The target is a DUF2147 domain-containing protein from Devosia.

Target sequence: MRDSRYDVTLCGDGTQLCAELVWLGNGADNAENLPYLNTLLIDHAQQTRPNQWKGDLHIYGQTAAGTITQVSADQITLKGCVAFVICKSYQMYRYVE

Starting nanobody, numbered sequentially along the chain: EVQLAESGGGLVEPGGSLRLSCAASGRISGLYGMGWGRQAPGKQRELVATIFSGGRIIYVDSVKGRFTISRDNAKNTVYLQMNSLKPEDTAVYYCNAVRDGFLGLLKLSWGQGTQVTVSS

Predicted structure:
Amino acid sequence: MRDSRYDVTLCGDGTQLCAELVWLGNGADNAENLPYLNTLLIDHAQQTRPNQWKGDLHIYGQTAAGTITQVSADQITLKGCVAFVICKSYQMYRYVE
Amino acid sequence: EVQLAESGGGLVEPGGSLRLSCAASGRISGLYGMGWGRQAPGKQRELVATIFSGGRIIYVDSVKGRFTISRDNAKNTVYLQMNSLKPEDTAVYYCNAVRDGFLGLLKLSWGQGTQVTVSS
């Protein structure tokens, strides 16, 4: 069950990646997360390979190092690291109404 | 919210030992890991050791072989056994807890810290 949706676009000079949090639901629409609704969580991440971008995310009062990889037309992997070495990867899929 | 209470800091001579404790309470179900960071005067906070919920452990290189992290799940407490202490280990030591965030990111929570001073 999905609890967030993002608008992912190329931005800046056309090679950078931006992701805006556009929807929260299923328990994620809470006081901790709502301040990020309609904000760019990924802001001008720099392209490092044809299908990969890297950038910082500023959330929960901390900085996380993000690596975004487009695995297919419909799937992105986000790897987020805090404190440099504490990392977790997440799969994100194209939303279909 | 997770609440973290550190104890066990103090003054010790070089070569001595200390054992730090950190008890977690509050929103502790489903923690991804717990650990320790430290901040020396004039320096940035650095990670020291982390024990993940699955049992995997990481250390910063400067403490490997001297420090041991362990966990008592019944008490929701992690410990840092610090042996062969050096003056460069002098710092405020902060407990941390790692939780999943809903936005695909890990959330790190820090305690208030306990002072460790290694000097003659």

All structures and outcomes here are computed, with no experimental measurement behind them.

## Design 1: F52W+G104S

Does F52W+G104S push predicted affinity up or down?

Prediction: Down. In the starting nanobody, F52 in CDR2 rests against target I86, and G104 in CDR3 grazes target Y90. Both positions gain bulk, but the variant yields no reliable complex, so neither change can be singled out.

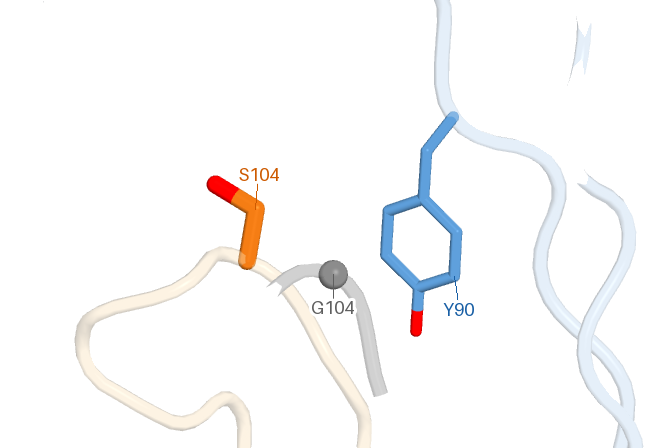
G104S beside target Y90, with the old side chain gray, the new one orange and target residues blue. In every panel, a dashed line is a polar contact in that particular model; the text counts only contacts that most of the models share.

## Design 2: L106D

Would L106D be expected to outcompete the running best?

Prediction: No, it would plausibly lose. CDR3's L106 nestles against target I86, C87 and K88 while its backbone hydrogen-bonds to Q62. Aspartate leaves the binding mode uncertain, probably because a short, charged side chain suits this largely nonpolar surface poorly.

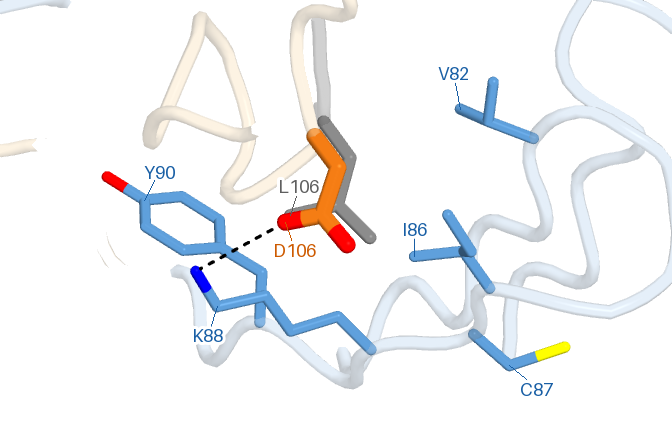
L106D among target V82, I86, C87, K88 and Y90.

## Design 3: G104I

Could G104I boost modelled binding?

Prediction: No, binding likely stays level. Isoleucine reaches target Y6 and L78, and its backbone hydrogen-bonds to Y90, which glycine only brushed. There is apparently room for a side chain, but the added contacts bring no clear benefit.

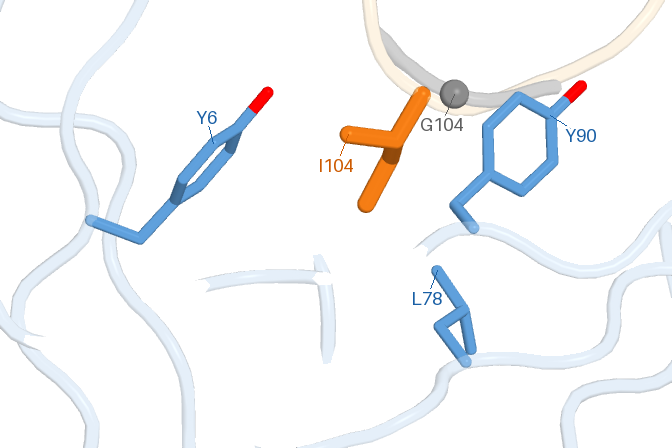
G104I near target Y6, L78 and Y90.

## Design 4: F52L

Which way does F52L move predicted affinity?

Prediction: Neither way, it seems. Leucine nearly loses touch with target I86, but binder T50 now packs there, perhaps making up for the missing ring.

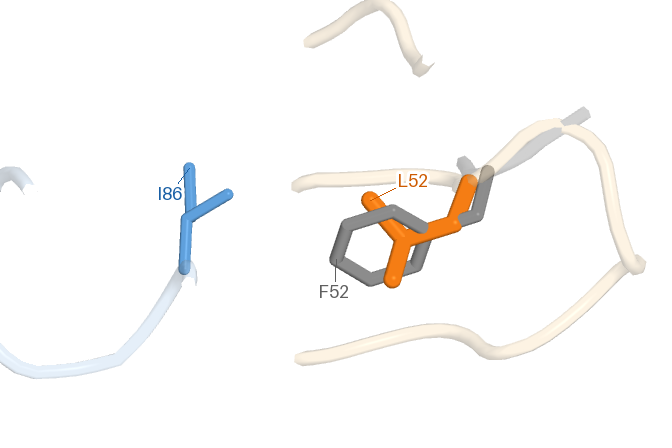
F52L beside target I86.

## Design 5: Y32H

Would Y32H be expected to beat the running best?

Prediction: No, it would plausibly lose. Y32 in CDR1 hydrogen-bonds to the backbone of target C87. Histidine is shorter and may not reach, though without a dependable modelled complex the cause is unclear.

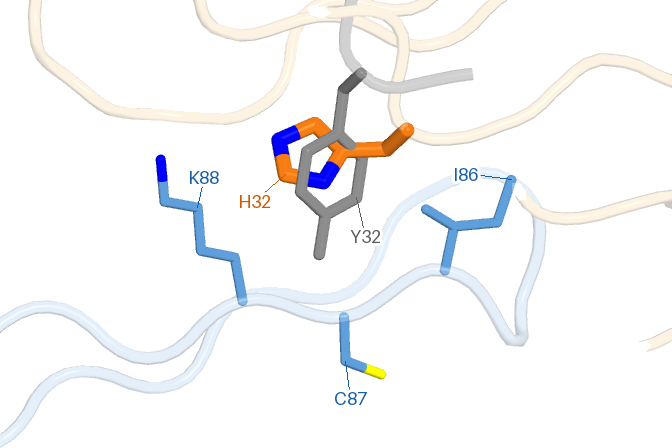
Y32H near target I86, C87 and K88.

## Design 6: Y32L+R99G

Could Y32L+R99G strengthen modelled binding?

Prediction: No, it likely stays level. L32 trades the hydrogen bond to target C87 for packing on I86, while CDR3's position 99 loses its faint contact with target E32. That hydrogen bond therefore looks dispensable, at least when nonpolar packing replaces it.

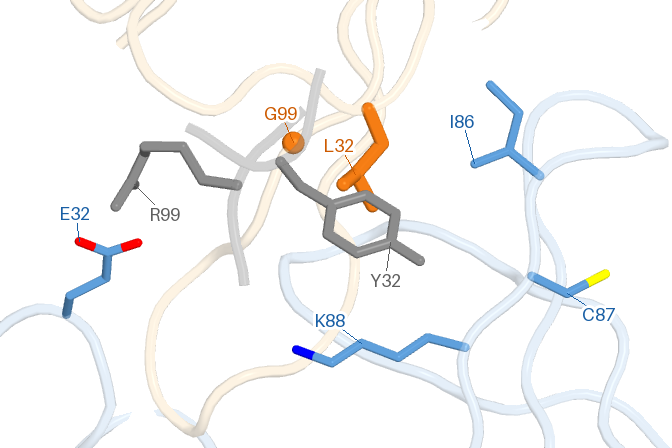
Y32L+R99G with target E32, I86, C87 and K88.

## Design 7: L105F

Does L105F raise or lower predicted affinity?

Prediction: It raises it greatly. CDR3's L105 touches target L57 and I59, whereas phenylalanine keeps I59 and reaches Y6 and Y90. The broad ring probably fills this hydrophobic, tyrosine-lined pocket better. Elsewhere, binder L47 shifts from target I86 to F84, and binder T50 settles against V85 and I86. This design becomes the running best.

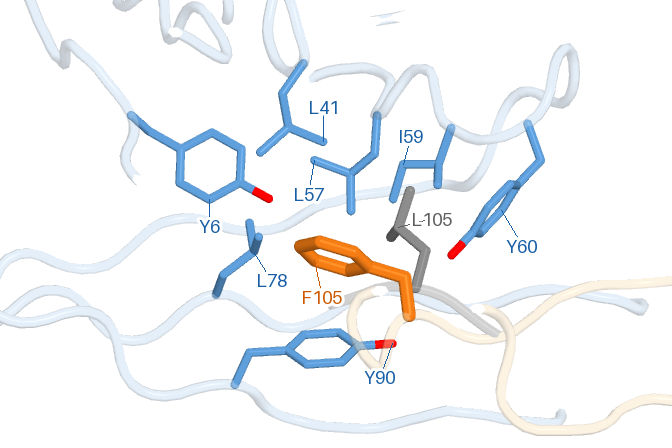
L105F among target Y6, L57, I59, Y60 and Y90.

## Design 8: L108M

Would L108M be expected to outcompete the running best, which now carries F105?

Prediction: Plausibly not; they look evenly matched. At this CDR3 position, methionine reproduces leucine's packing on target V82 and A83 and its backbone hydrogen bond to Q62, as befits a similarly sized nonpolar residue.

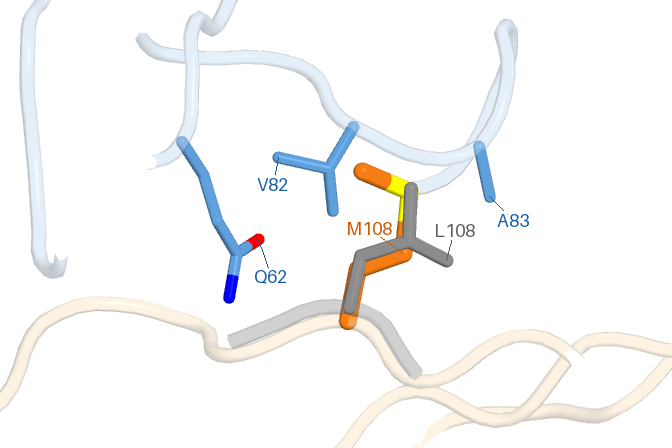
L108M beside target Q62, V82 and A83.

## Design 9: N96Y+L108Y

Could N96Y+L108Y boost modelled binding?

Prediction: No, it likely reduces binding. Y96, at the base of CDR3, packs on target A83 and I86, where asparagine only skimmed A83. Y108 keeps the backbone bond but leans on target Q62 and V82, leaving A83. Two new rings may crowd this area, though the contacts do not establish why the pair loses.

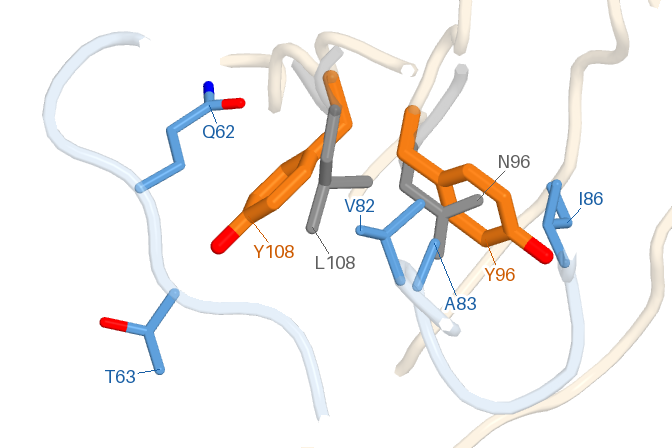
N96Y+L108Y near target Q62, V82, A83 and I86.

## Design 10: K107S

Does K107S send predicted affinity up or down?

Prediction: Down. CDR3's K107 forms a salt bridge with target E32 and lies against Y60. Serine does neither, merely grazing Q62, which suggests that this position needs lysine's reach, its charge or both.

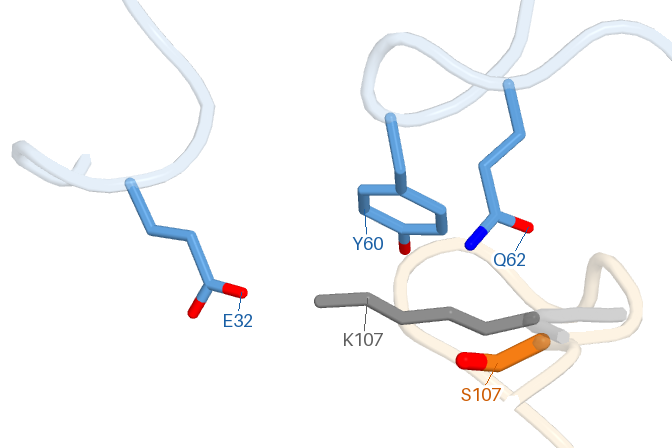
K107S with target E32, Y60 and Q62.

## Design 11: F102W+L108F

Would F102W+L108F be expected to beat the running best?

Prediction: No, it would plausibly lose by a wide margin. In CDR3, W102 keeps phenylalanine's packing on target A28 and N33, trades Y60 packing for G27, and adds a backbone bond to E32. F108 preserves leucine's contacts. However, binder L47, T50 and V98 lose contacts with target F84, V85 and V82, respectively, hinting that the extra bulk unsettles the fit. Either change could be responsible.

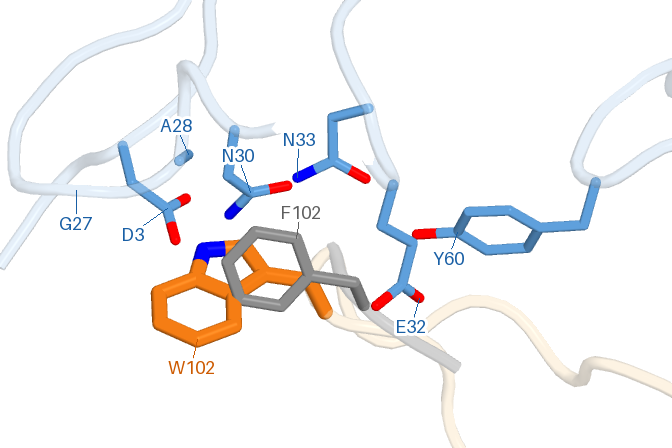
F102W near target G27, A28, N33 and Y60.

## Design 12: F102D

Could F102D strengthen modelled binding?

Prediction: No, it likely stays level. Aspartate gives up the ring's packing and sits near the like charge of target E32. Its backbone bonds to both E32 and Y60, however, and binder R99 gains a salt bridge to E32. These effects may cancel, and the ring seems unnecessary.

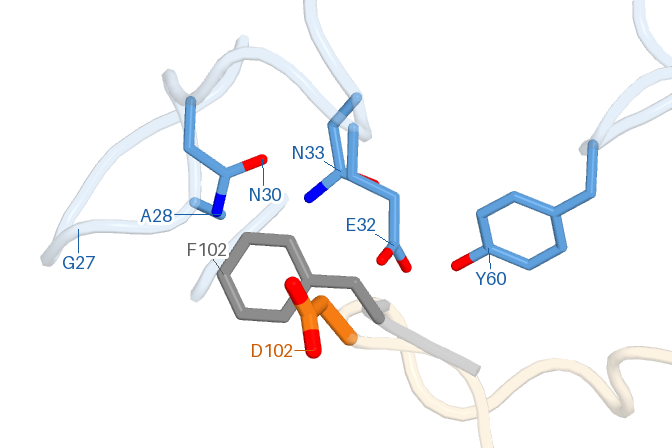
F102D near target A28, E32, N33 and Y60.

## Design 13: G33L+L108S

Which way does G33L+L108S move predicted affinity?

Prediction: Sharply down. L33 in CDR1 presses on target I86, which glycine hardly touched. S108 keeps target Q62 and V82 but releases A83. Binder T50 loses its hold on target V85 and I86, and F52 loses V85, so CDR2 may be displaced. This design alone cannot separate the two changes.

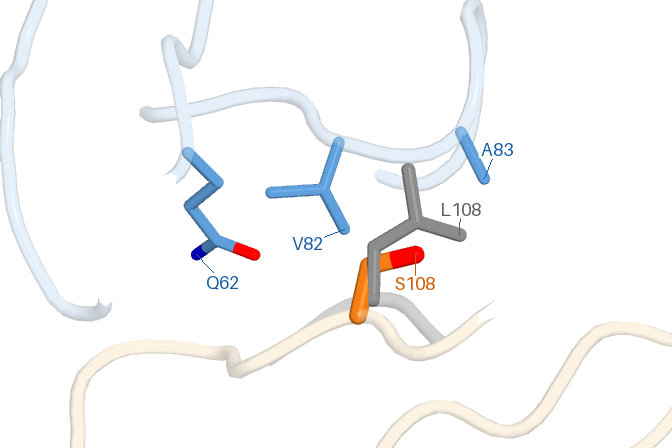
L108S beside target Q62, V82 and A83.

## Design 14: V98R

Would V98R be expected to outcompete the running best?

Prediction: No, it would plausibly fall far behind. CDR3's V98 sits against target V82 and I86. With arginine, no trustworthy complex emerges, probably because a long, charged side chain cannot be accommodated against these hydrophobic residues.

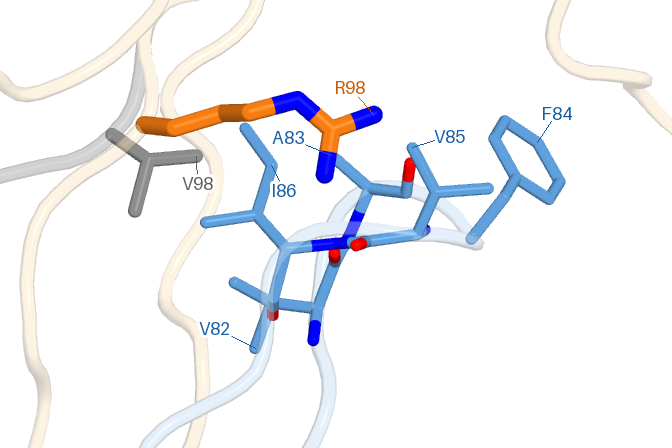
V98R laid onto the earlier design's pose, near target V82, A83, F84, V85 and I86.

## Design 15: D100E+F102S

Could D100E+F102S boost modelled binding?

Prediction: Yes, it likely does. CDR3's E100 retains aspartate's salt bridge to target K88. S102 replaces ring packing with hydrogen bonds to target E32 and N33, keeping the backbone bond to Y60, and binder R99 pairs with E32. A small, neutral, polar residue plausibly suits this loop, though the credit belongs to the pair. Both changes join the running best.

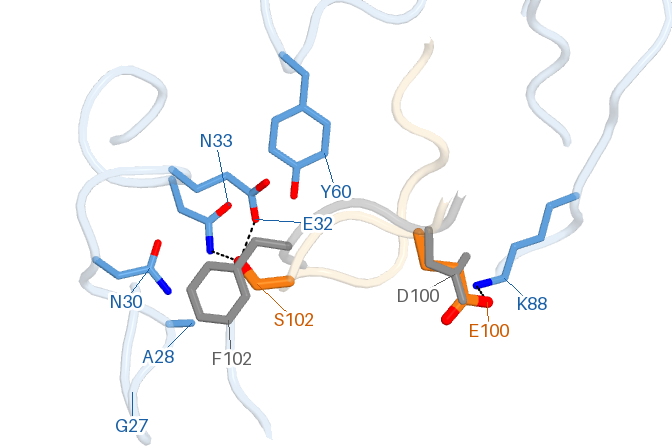
D100E+F102S with target E32, N33, Y60 and K88.

## Design 16: F52Y

Does F52Y raise or lower predicted affinity?

Prediction: Neither, it seems. F52 now packs on target V85 and I86. Tyrosine keeps I86 and exchanges the V85 packing for a hydrogen bond to its backbone, apparently an even trade.

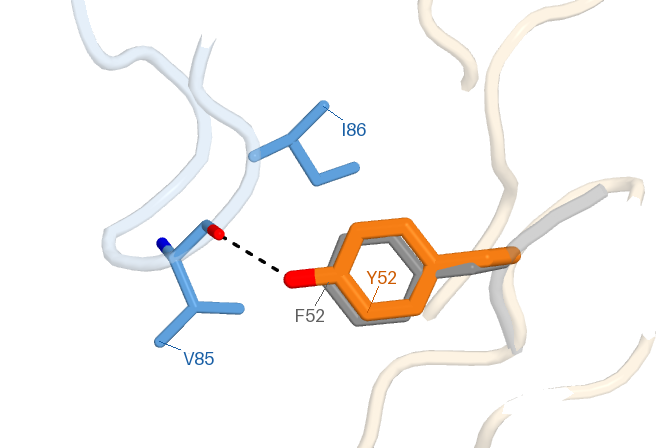
F52Y beside target V85 and I86.

## Design 17: F52T+G101Y

Would F52T+G101Y be expected to beat the running best?

Prediction: No, it would plausibly lose heavily. T52 keeps target I86 but loses V85, as does binder T50. In CDR3, Y101 packs on target E32 and Y60, which glycine only brushed. Weaker CDR2 packing or the loss of glycine's flexibility could explain the result.

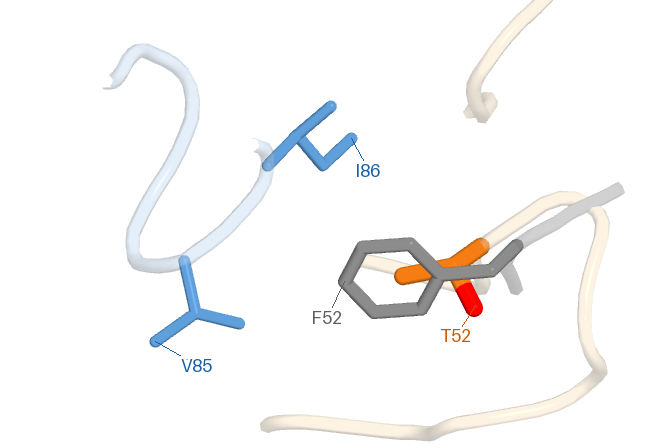
F52T beside target V85 and I86.

## Design 18: L108S

Could L108S alone strengthen modelled binding?

Prediction: Yes, it likely does. Serine keeps the backbone bond to target Q62 and the contact with V82. It vacates A83, where binder framework residue W110 now packs, while framework R45 reaches target F84. A smaller side chain may let the framework settle closer. This also points to G33L as the liability in design 13, although that design had a different background. L108S is carried forward.

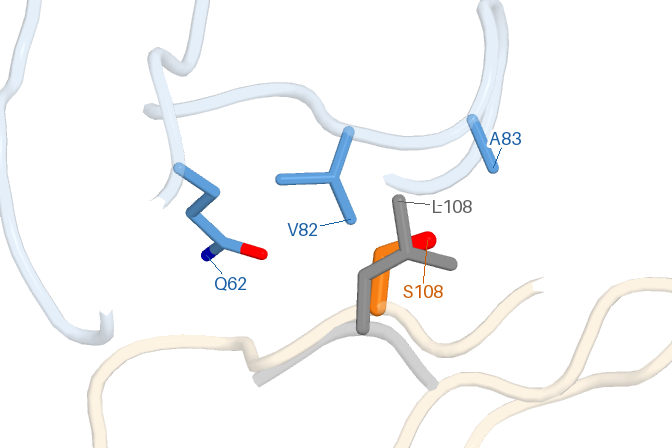
L108S with target Q62, V82 and A83.

## Design 19: G30E

Does G30E push predicted affinity up or down?

Prediction: Neither direction, it seems. This CDR1 position makes no lasting target contact as glycine or glutamate, so the new charge probably faces solvent.

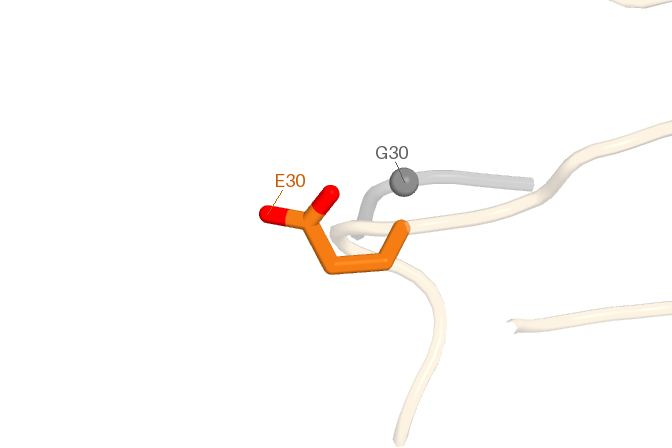
G30E, with no target residue close enough to be drawn.

## What this target wants

The overall best is design 18, carrying D100E+F102S+L105F+L108S. It forms a confidently modelled interface and is predicted to bind far better than the starting nanobody.

Final sequence: EVQLAESGGGLVEPGGSLRLSCAASGRISGLYGMGWGRQAPGKQRELVATIFSGGRIIYVDSVKGRFTISRDNAKNTVYLQMNSLKPEDTAVYYCNAVREGSLGFLKSSWGQGTQVTVSS

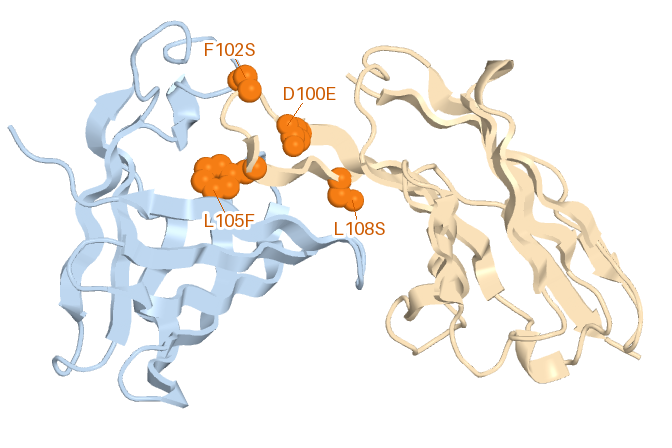
The final complex, with the target pale blue, the binder pale orange and side chains that differ from the start as orange spheres.

The predictions favor a CDR3 with a hydrophobic center. The clearest gain comes from an aromatic ring at binder 105, which ends up among target Y6, L57, I59, Y60 and Y90. Nonpolar V98 and L106 cover target V82 and I86, while binder L47, T50 and F52 hold the neighboring F84 to I86 stretch. Position 52 accepts phenylalanine, leucine or tyrosine.

Around that center, they favor complementary charges and small polar residues: K107 facing target E32, an acid at 100 facing K88, serine at 102 (tested alongside E100) bonding to the N30 to N33 loop, and serine at 108 leaving room for the framework.

The changes to avoid are charges at binder 98 or 106, serine at 107 and histidine at 32. Added bulk at 33, 52, 96, 101, 102 or 108 deserves caution, although that evidence comes only from paired changes.